Client: The surface in question lies on CyaB, a putative adenylyl cyclase from Peptoniphilus ivorii. The binder covers one helix of it, plus a short stretch much further along the chain. Here are both starting sequences.

Target, CyaB: MEREMEIKVLDIDREAVEADLIAFGAKKVSEEVHQTVRINSDAHPVDEEKGYLRIRRVVKESDERIEMTFKEKIGEGAVKLYDEHTALIDEMESMRKILALLGFNRQIYGKKHRISYEKDGLRFDLDRWDADTFPVPYMEIEGPNAEAIYEAVRALGLPEDRISSKTIGELKESWNK

Binder, starting design: MREEAKELMKELRELIEKLEDPDLKKLFFAALKSVEEKYKNGEIDEYYIARLKRNIAFLKPQV

What does that surface offer, and how does the binder meet it?

Consultant: No molecule here has been made or assayed; the structures and the binding effects alike are computed. The target's first stretch mixes acids (D13, E15, E18, D20) with small or greasy residues (A16, A19, I22, A23, F24). The second is R154, A155, L156 and G157. The binder lays two helices on this. From helix 2, K26 forms a salt bridge with target E15, L27 and F28 cover E15 through A23, and A30 and A31 sit close to A16. From helix 3, Y47 rests on R154, R51 pairs with D20, R54 reaches A23, F24 and the backbone of A155, N55 hydrogen-bonds to D20, and F58 covers I22 and A23. K38 lies near target R162, which carries the same charge.

Client: Take K26I/F28Y/A30V/F58I, all at contact positions. How does that variant compare with the starting design?

Consultant: It is expected to hurt binding badly, and the starting design stays the working design. Before the changes, K26 pairs with E15, F28 and F58 cover the I22 and A23 area, and A30 touches E15 and A16. Afterwards the model gives no trustworthy placement, so new contacts can't be read. I26 can't pair with E15, which probably costs something, but four changes arrive together and none can be singled out.

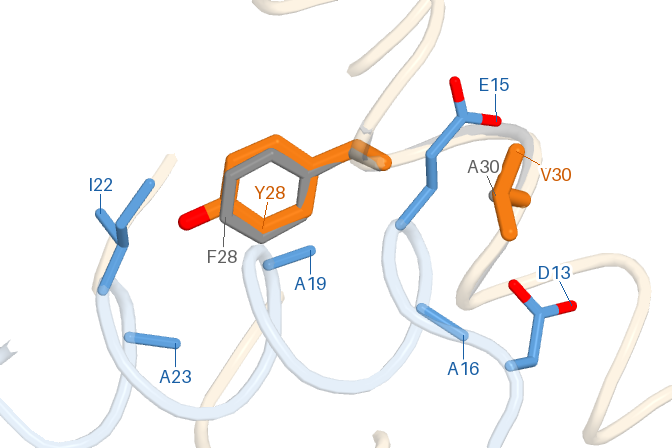
F28Y and A30V near target residues E15, A16, A19, I22 and A23, with the old side chains in gray, the new ones in orange and the target's residues in blue. The close-ups each come from a single predicted structure, whose polar contacts are dashed; the text counts only contacts that most of the models share.

Client: And L27G/A30P/S34N/Y47E, tried on the same starting design?

Consultant: This one underperforms in silico, and it isn't adopted. The binder settles somewhere else on the target: P30 and N34 now lie against target E61, N34 also meets S62, and G27 only comes near V33. E47 finds no lasting partner where Y47 had R154. Glycine has no side chain with which to replace L27's cover over E15, E18 and A19, which may help explain why the original position is lost. The set doesn't show which change moves the binder.

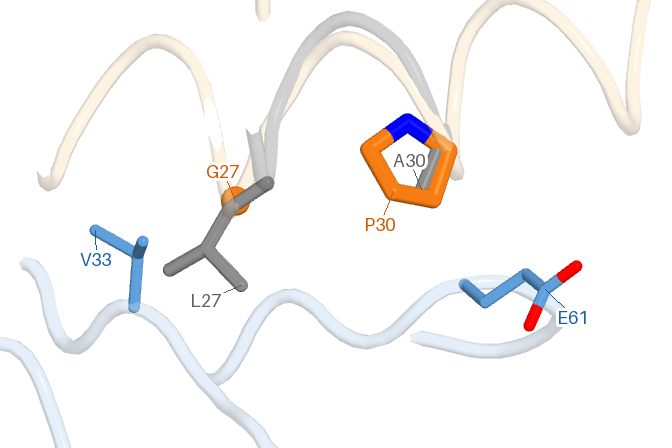
L27G and A30P in the new pose, with the old binder laid onto it, near target residues V33 and E61.

Client: What about A31S/K53L? One touches the target and one doesn't.

Consultant: The predicted effect is strongly positive, so both changes are carried forward. S31 keeps A31's contact with A16 and adds a hydrogen bond to D20. R51 shifts as well, now lying against D20 instead of L156. A small polar side chain plausibly suits a spot between an alanine and an acid. L53, like K53 before it, has no lasting contact with the target, so the contacts neither credit it nor rule it out.

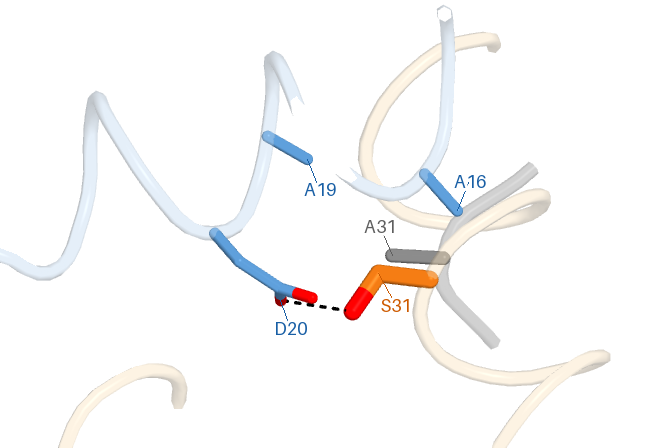
A31S beside target residues A16, A19 and D20.

Client: On that new working design, consider L27K/K38G/Y48A/N55Q.

Consultant: That variant outperforms the working design in silico, though by less than the previous gain, and all four changes stay. K27 still covers E15, E18 and A19, as L27 does, and adds a salt bridge with E18. Q55 keeps N55's hydrogen bond to D20 and also reaches A23. G38 and A48 make no lasting contact. Not everything improves: F28 lets go of A23, and R51 trades its packing on D20 for G157. A positive charge beside an acid is a likely part of the benefit, but the four changes aren't separated.

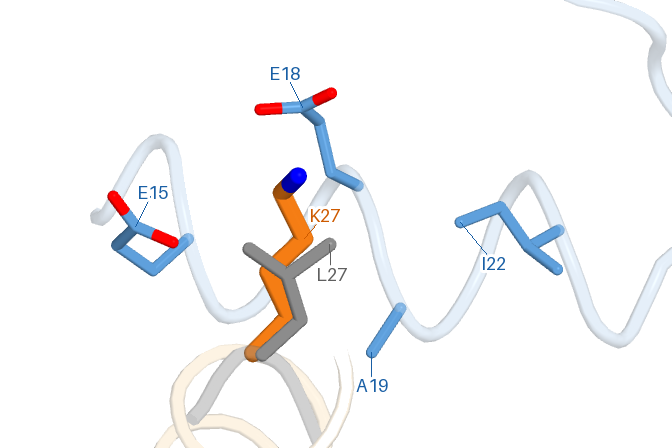
L27K over target residues E15, E18, A19 and I22.

Client: Next, K26E/F28L, two neighbors on helix 2.

Consultant: It is expected to hurt severely, and the working design is unchanged. K26 lies against E15 and F28 against A19, and with both replaced the model no longer places the binder with confidence. E26 would bring a negative charge towards the negative E15, a probable source of repulsion. F28L also gives up an aromatic ring, and the share of each is unknown.

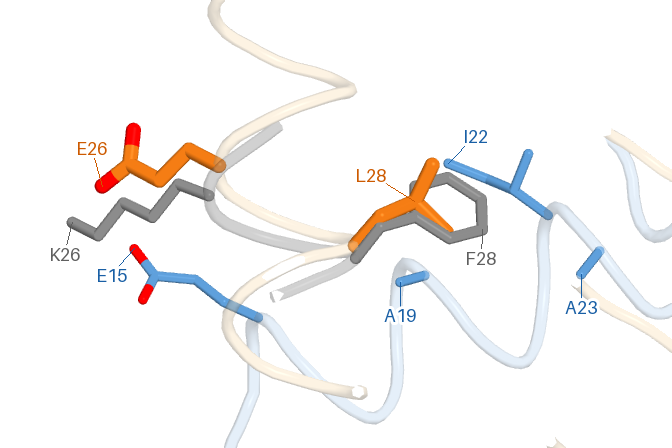
K26E and F28L near target residues E15, A19, I22 and A23.

Client: Then G38K/K60R, which puts the original lysine back at 38.

Consultant: The predicted effect is strongly negative, so G38 and K60 remain. Neither residue has a lasting contact with the target in the working design, and the variant yields no dependable pose to inspect. The contacts simply don't explain this result.

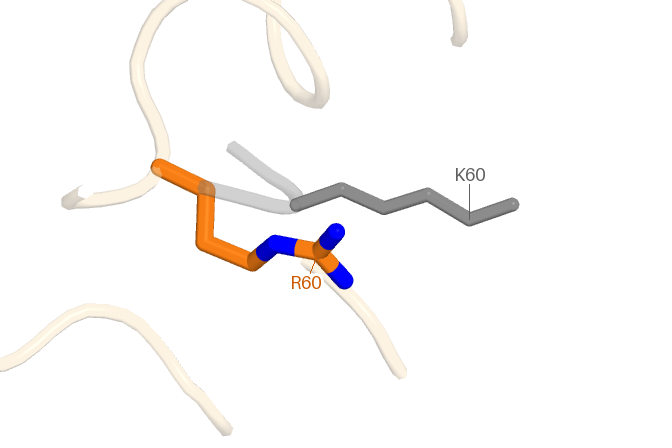
K60R on helix 3 of the binder, with no target residue close enough to be drawn.

Client: How about F28W/Y47T/R51I/F58Y?

Consultant: This underperforms by a wide margin in silico and is dropped. F28 touches A19, Y47 rests on R154, R51 pairs with D20 while covering L156 and G157, and F58 covers I22 and A23. None of those contacts can be confirmed once the changes are in. The clearest chemical loss is at 51, where isoleucine has no charge to offer D20, though the other three changes may matter too.

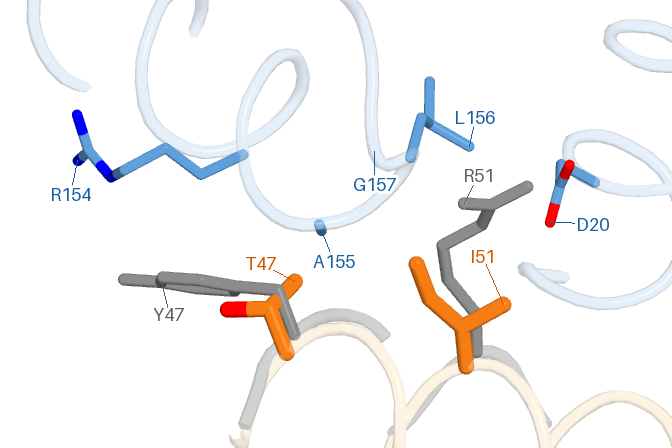
Y47T and R51I near target residues D20, R154, A155, L156 and G157.

Client: V35L/G38K, then, away from the main contacts?

Consultant: Strong harm is predicted, and the working design keeps V35 and G38. Neither position holds the target steadily beforehand, and no confident placement follows. Nothing in the contacts accounts for the drop. K38 has now failed with two different partners, which is suggestive but isn't a test of K38 alone.

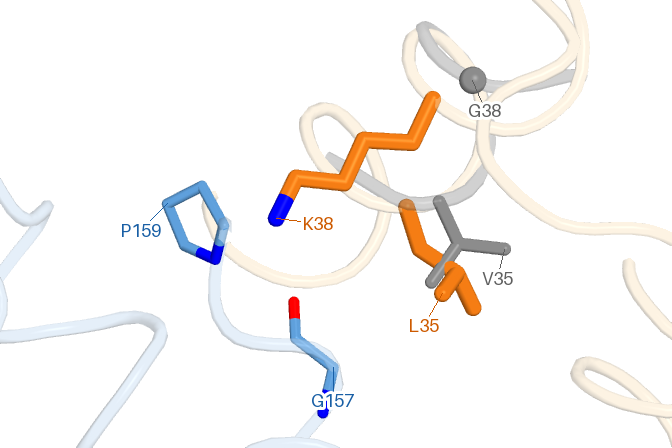
V35L and G38K, with target residues G157 and P159 nearby.

Client: What does K27R/F28L/Q55F/F58D do?

Consultant: It is expected to be far worse than the working design, so nothing is carried over. K27 pairs with E18, F28 touches A19, Q55 joins D20 and A23, and F58 covers I22 and A23; the variant's own pose is too uncertain to compare. R27 keeps the positive charge, so the more obvious mismatch is D58, a charged side chain where a greasy ring covers greasy residues. That is an inference from a set of four.

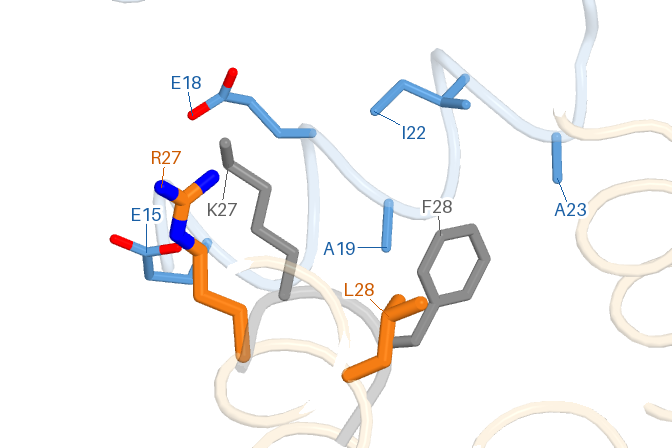
K27R and F28L near target residues E15, E18, A19, I22 and A23.

Client: Let's look at A30D/Y47N/Q55M/F58Y.

Consultant: The predicted effect is negative, though not as severe as the worst cases, and the working design stands. Here the binder holds its place. D30 still touches E15 and A16 but lies near D13, another acid. N47 swaps Y47's packing on R154 for a hydrogen bond to that residue's backbone. M55 keeps A23 but loses D20, Y58 covers I22 and A23 just as F58 does, and K27 gains a salt bridge with E15. Adding a negative charge to an already acidic area probably counts against the set.

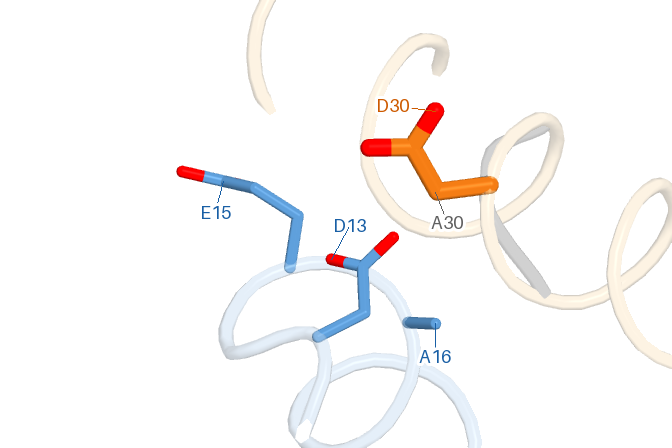
A30D beside target residues D13, E15 and A16.

Client: And A30W/R51L?

Consultant: In silico it falls far behind the working design and isn't kept. A30 fits against E15 and A16, while R51 pairs with D20 and covers L156 and G157. The replacements leave no reliable pose. L51 can't form the charge pair with D20, and W30 is far bulkier than alanine; either could be responsible.

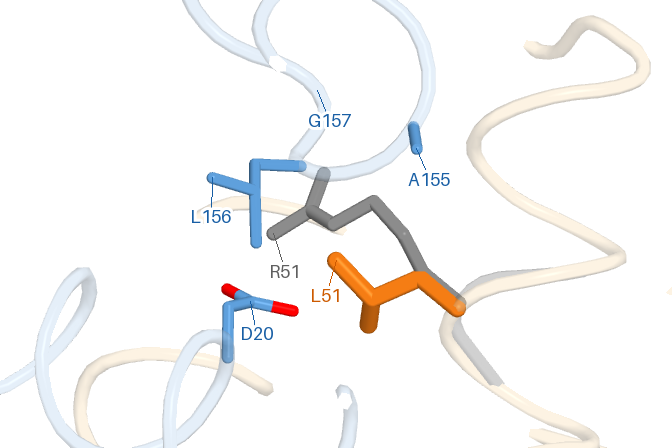
R51L near target residues D20, A155, L156 and G157.

Client: F28W/A30F/R51W/R54L changes four contact residues. Where does it land?

Consultant: Far below the working design, by prediction, so all four original residues stay. Along with F28, A30 and R51, it replaces R54, which covers A23 and F24 and hydrogen-bonds to the backbone of A155. Confidence in the pose is lost. Two arginines give way to uncharged, greasy side chains, so the lost polar contacts are a reasonable suspect, but not a proven one.

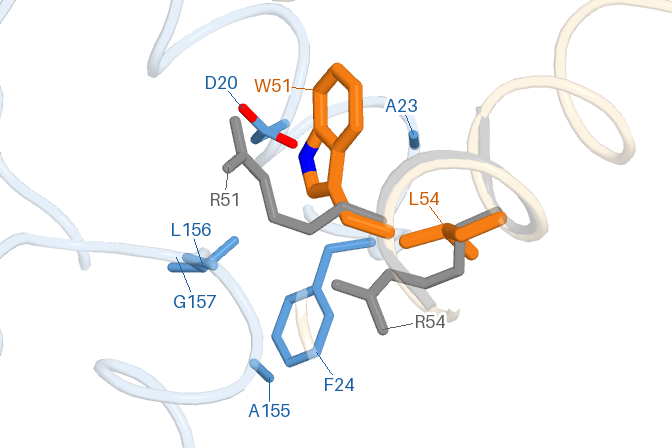
R51W and R54L near target residues D20, A23, F24, A155, L156 and G157.

Client: Now K40E/A50G/L59V/K60R, all outside the contact set.

Consultant: Binding is expected to suffer greatly, and the working design doesn't change. None of these residues holds the target in a lasting way, and the model can't settle on a placement for the variant. The contacts give no explanation, so the lesson is only that positions away from the target aren't automatically free to vary.

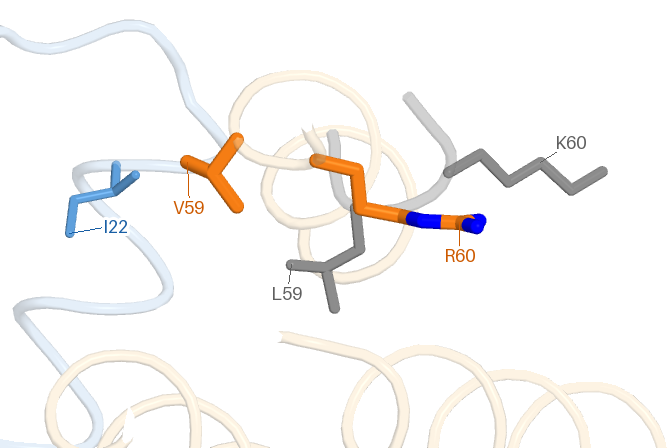
L59V and K60R on helix 3 of the binder, with target residue I22 nearby.

Client: K27R/S31V/Q55M/F58Y?

Consultant: Strongly negative, by prediction, and set aside, even though this pose can be read. R27 keeps the salt bridge with E18 but covers only E15, losing E18 and A19 as packing partners. V31 packs on A16 and A19 but no longer hydrogen-bonds to D20, and M55 drops its hydrogen bond to D20 too. Y58 holds I22 and A23, and Y47 gains A155. The likeliest reason is that D20 loses two polar partners at once.

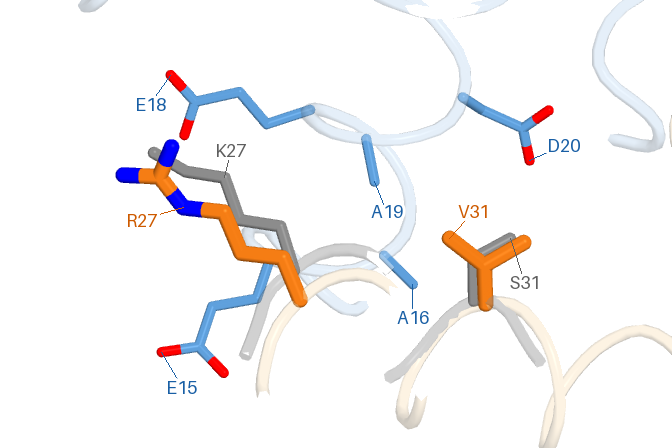
K27R and S31V near target residues E15, A16, E18, A19 and D20.

Client: What of K26I/S31E/Y47F/R51K?

Consultant: This variant underperforms heavily in silico, and the working design holds. K26 lies on E15, S31 hydrogen-bonds to D20, Y47 rests on R154, and R51 serves D20, L156 and G157. No trustworthy pose shows what replaces them. E31 would put a negative charge near D20, which is probably unfavorable. K51 retains a positive charge, yet that doesn't rescue the set.

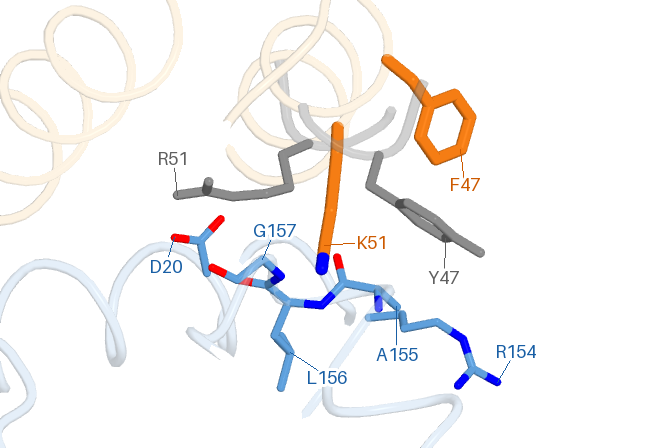
Y47F and R51K near target residues D20, R154, A155, L156 and G157.

Client: A30I/R54K is a smaller set, and R54K keeps the charge.

Consultant: Even so, it is expected to hurt greatly, and neither change is adopted. I30 keeps E15 but loses A16. K54 still hydrogen-bonds to the backbone of A155 but no longer covers A23 and F24. Nearby, K26 and K27 both let go of E15, and K27's salt bridge with E18 disappears. L24 and F28 gain I22, and Y47 gains G157, without making up the difference. Isoleucine's extra bulk may disturb the lysines, though R54K could also contribute.

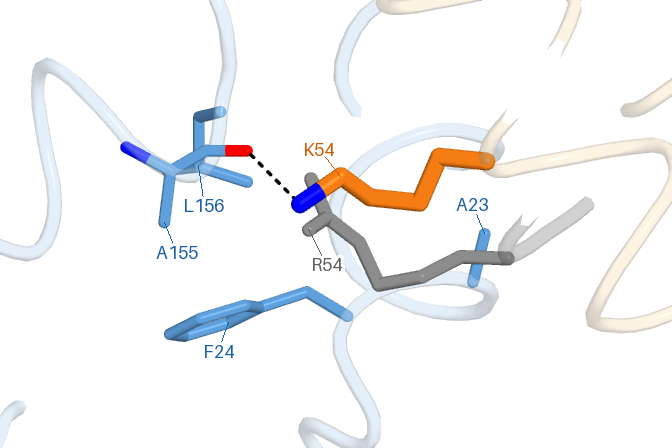
R54K near target residues A23, F24, A155 and L156.

Client: Try K27G/A48K/L52I/F58I.

Consultant: The prediction is sharply negative, so the working design remains. K27 covers E15, E18 and A19 and pairs with E18, and F58 covers I22 and A23; A48 and L52 have no lasting contact. The new pose isn't dependable. G27 removes both the charge and the side chain that face E18, a plausible loss, but not an isolated one.

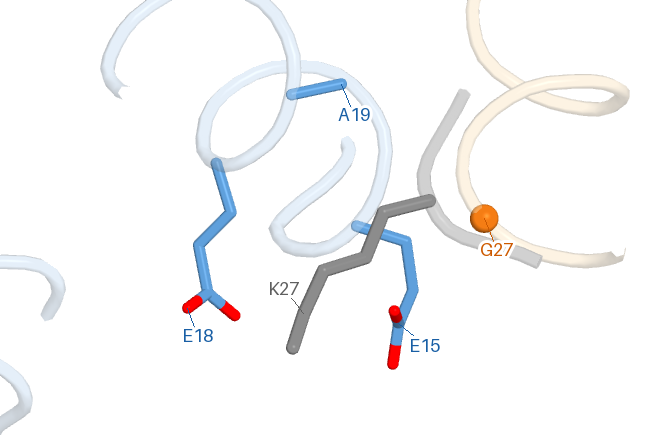
K27G near target residues E15, E18 and A19.

Client: A30G/Y47F takes A30 down to the smallest option.

Consultant: It is also predicted to be far worse, and A30 and Y47 stay. G30 only grazes D13, E15 and A16, where alanine makes real contact. F47 moves from R154 to G157. K27 no longer packs on E15 or A19, and S31 loses its hydrogen bond to D20. L24 and F28 gain I22, and R51 gains packing on D20. Glycine probably leaves too little side chain here, but Y47F shares the result.

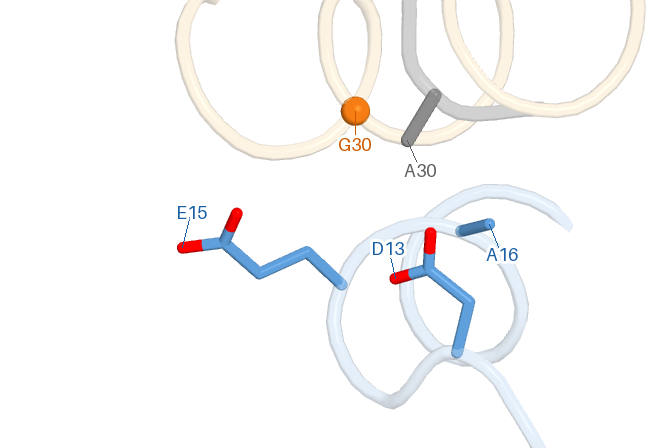
A30G beside target residues D13, E15 and A16.

Client: And S31A/V35L/Q55N/K60R, which returns 31 and 55 to their starting residues?

Consultant: The set is expected to do serious harm, and the working design is kept. S31 and Q55 both hydrogen-bond to D20, while V35 and K60 have no lasting contact. The pose can't be trusted. A31 can't offer the polar contact that S31 does, which may be part of the cause. N55 does reach D20 in the starting design, so its role is less clear.

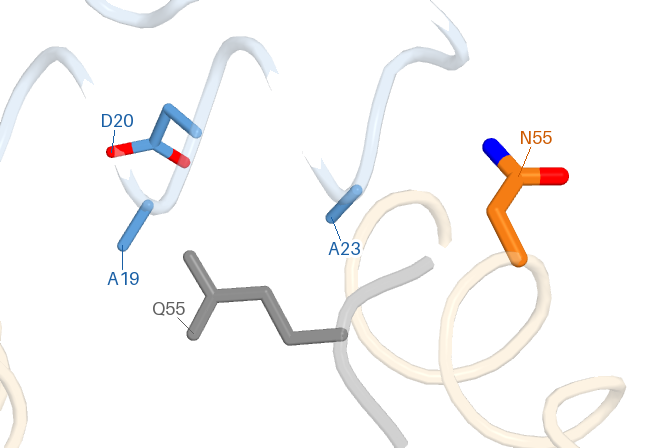
Q55N near target residues A19, D20 and A23.

Client: So which design stands at the end, and what does this target want from a binder?

Consultant: The best is the starting design plus A31S/K53L and L27K/K38G/Y48A/N55Q, predicted to be far better than the start.

Final design: MREEAKELMKELRELIEKLEDPDLKKKFFASLKSVEEGYKNGEIDEYAIARLLRQIAFLKPQV

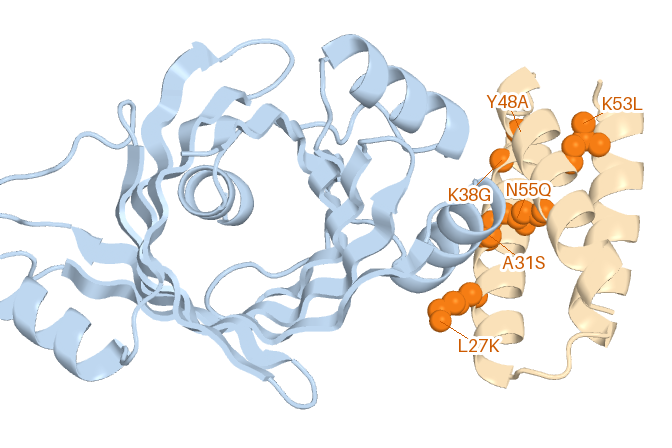
The whole final complex, with the target in pale blue, the binder in pale orange and the side chains that differ from the start as orange spheres.

Consultant: The predictions favor matching the target's acids with positive or polar side chains. That means lysine at 26 and 27 for E15 and E18, arginine at 51 for D20, and serine at 31 with glutamine at 55 for D20 as well. R27 keeps the charge but appears only in losing sets. At 30 they favor alanine: glycine, proline, aspartate and every larger greasy residue tried there sit in losing sets. At 28 and 58 they favor phenylalanine against the greasy side of the helix. Y58 preserves the contacts, so its cost is uncertain. Y47 and R54 serve the second stretch, and no replacement tried at either appears in a winning set. What to avoid is added negative charge near D13, E15 or D20, and the loss of D20's polar partners. Positions 35, 38 and 60 also deserve caution, for reasons the contacts don't reveal. No change is ever tested alone, so each of these preferences is a lead to check one residue at a time.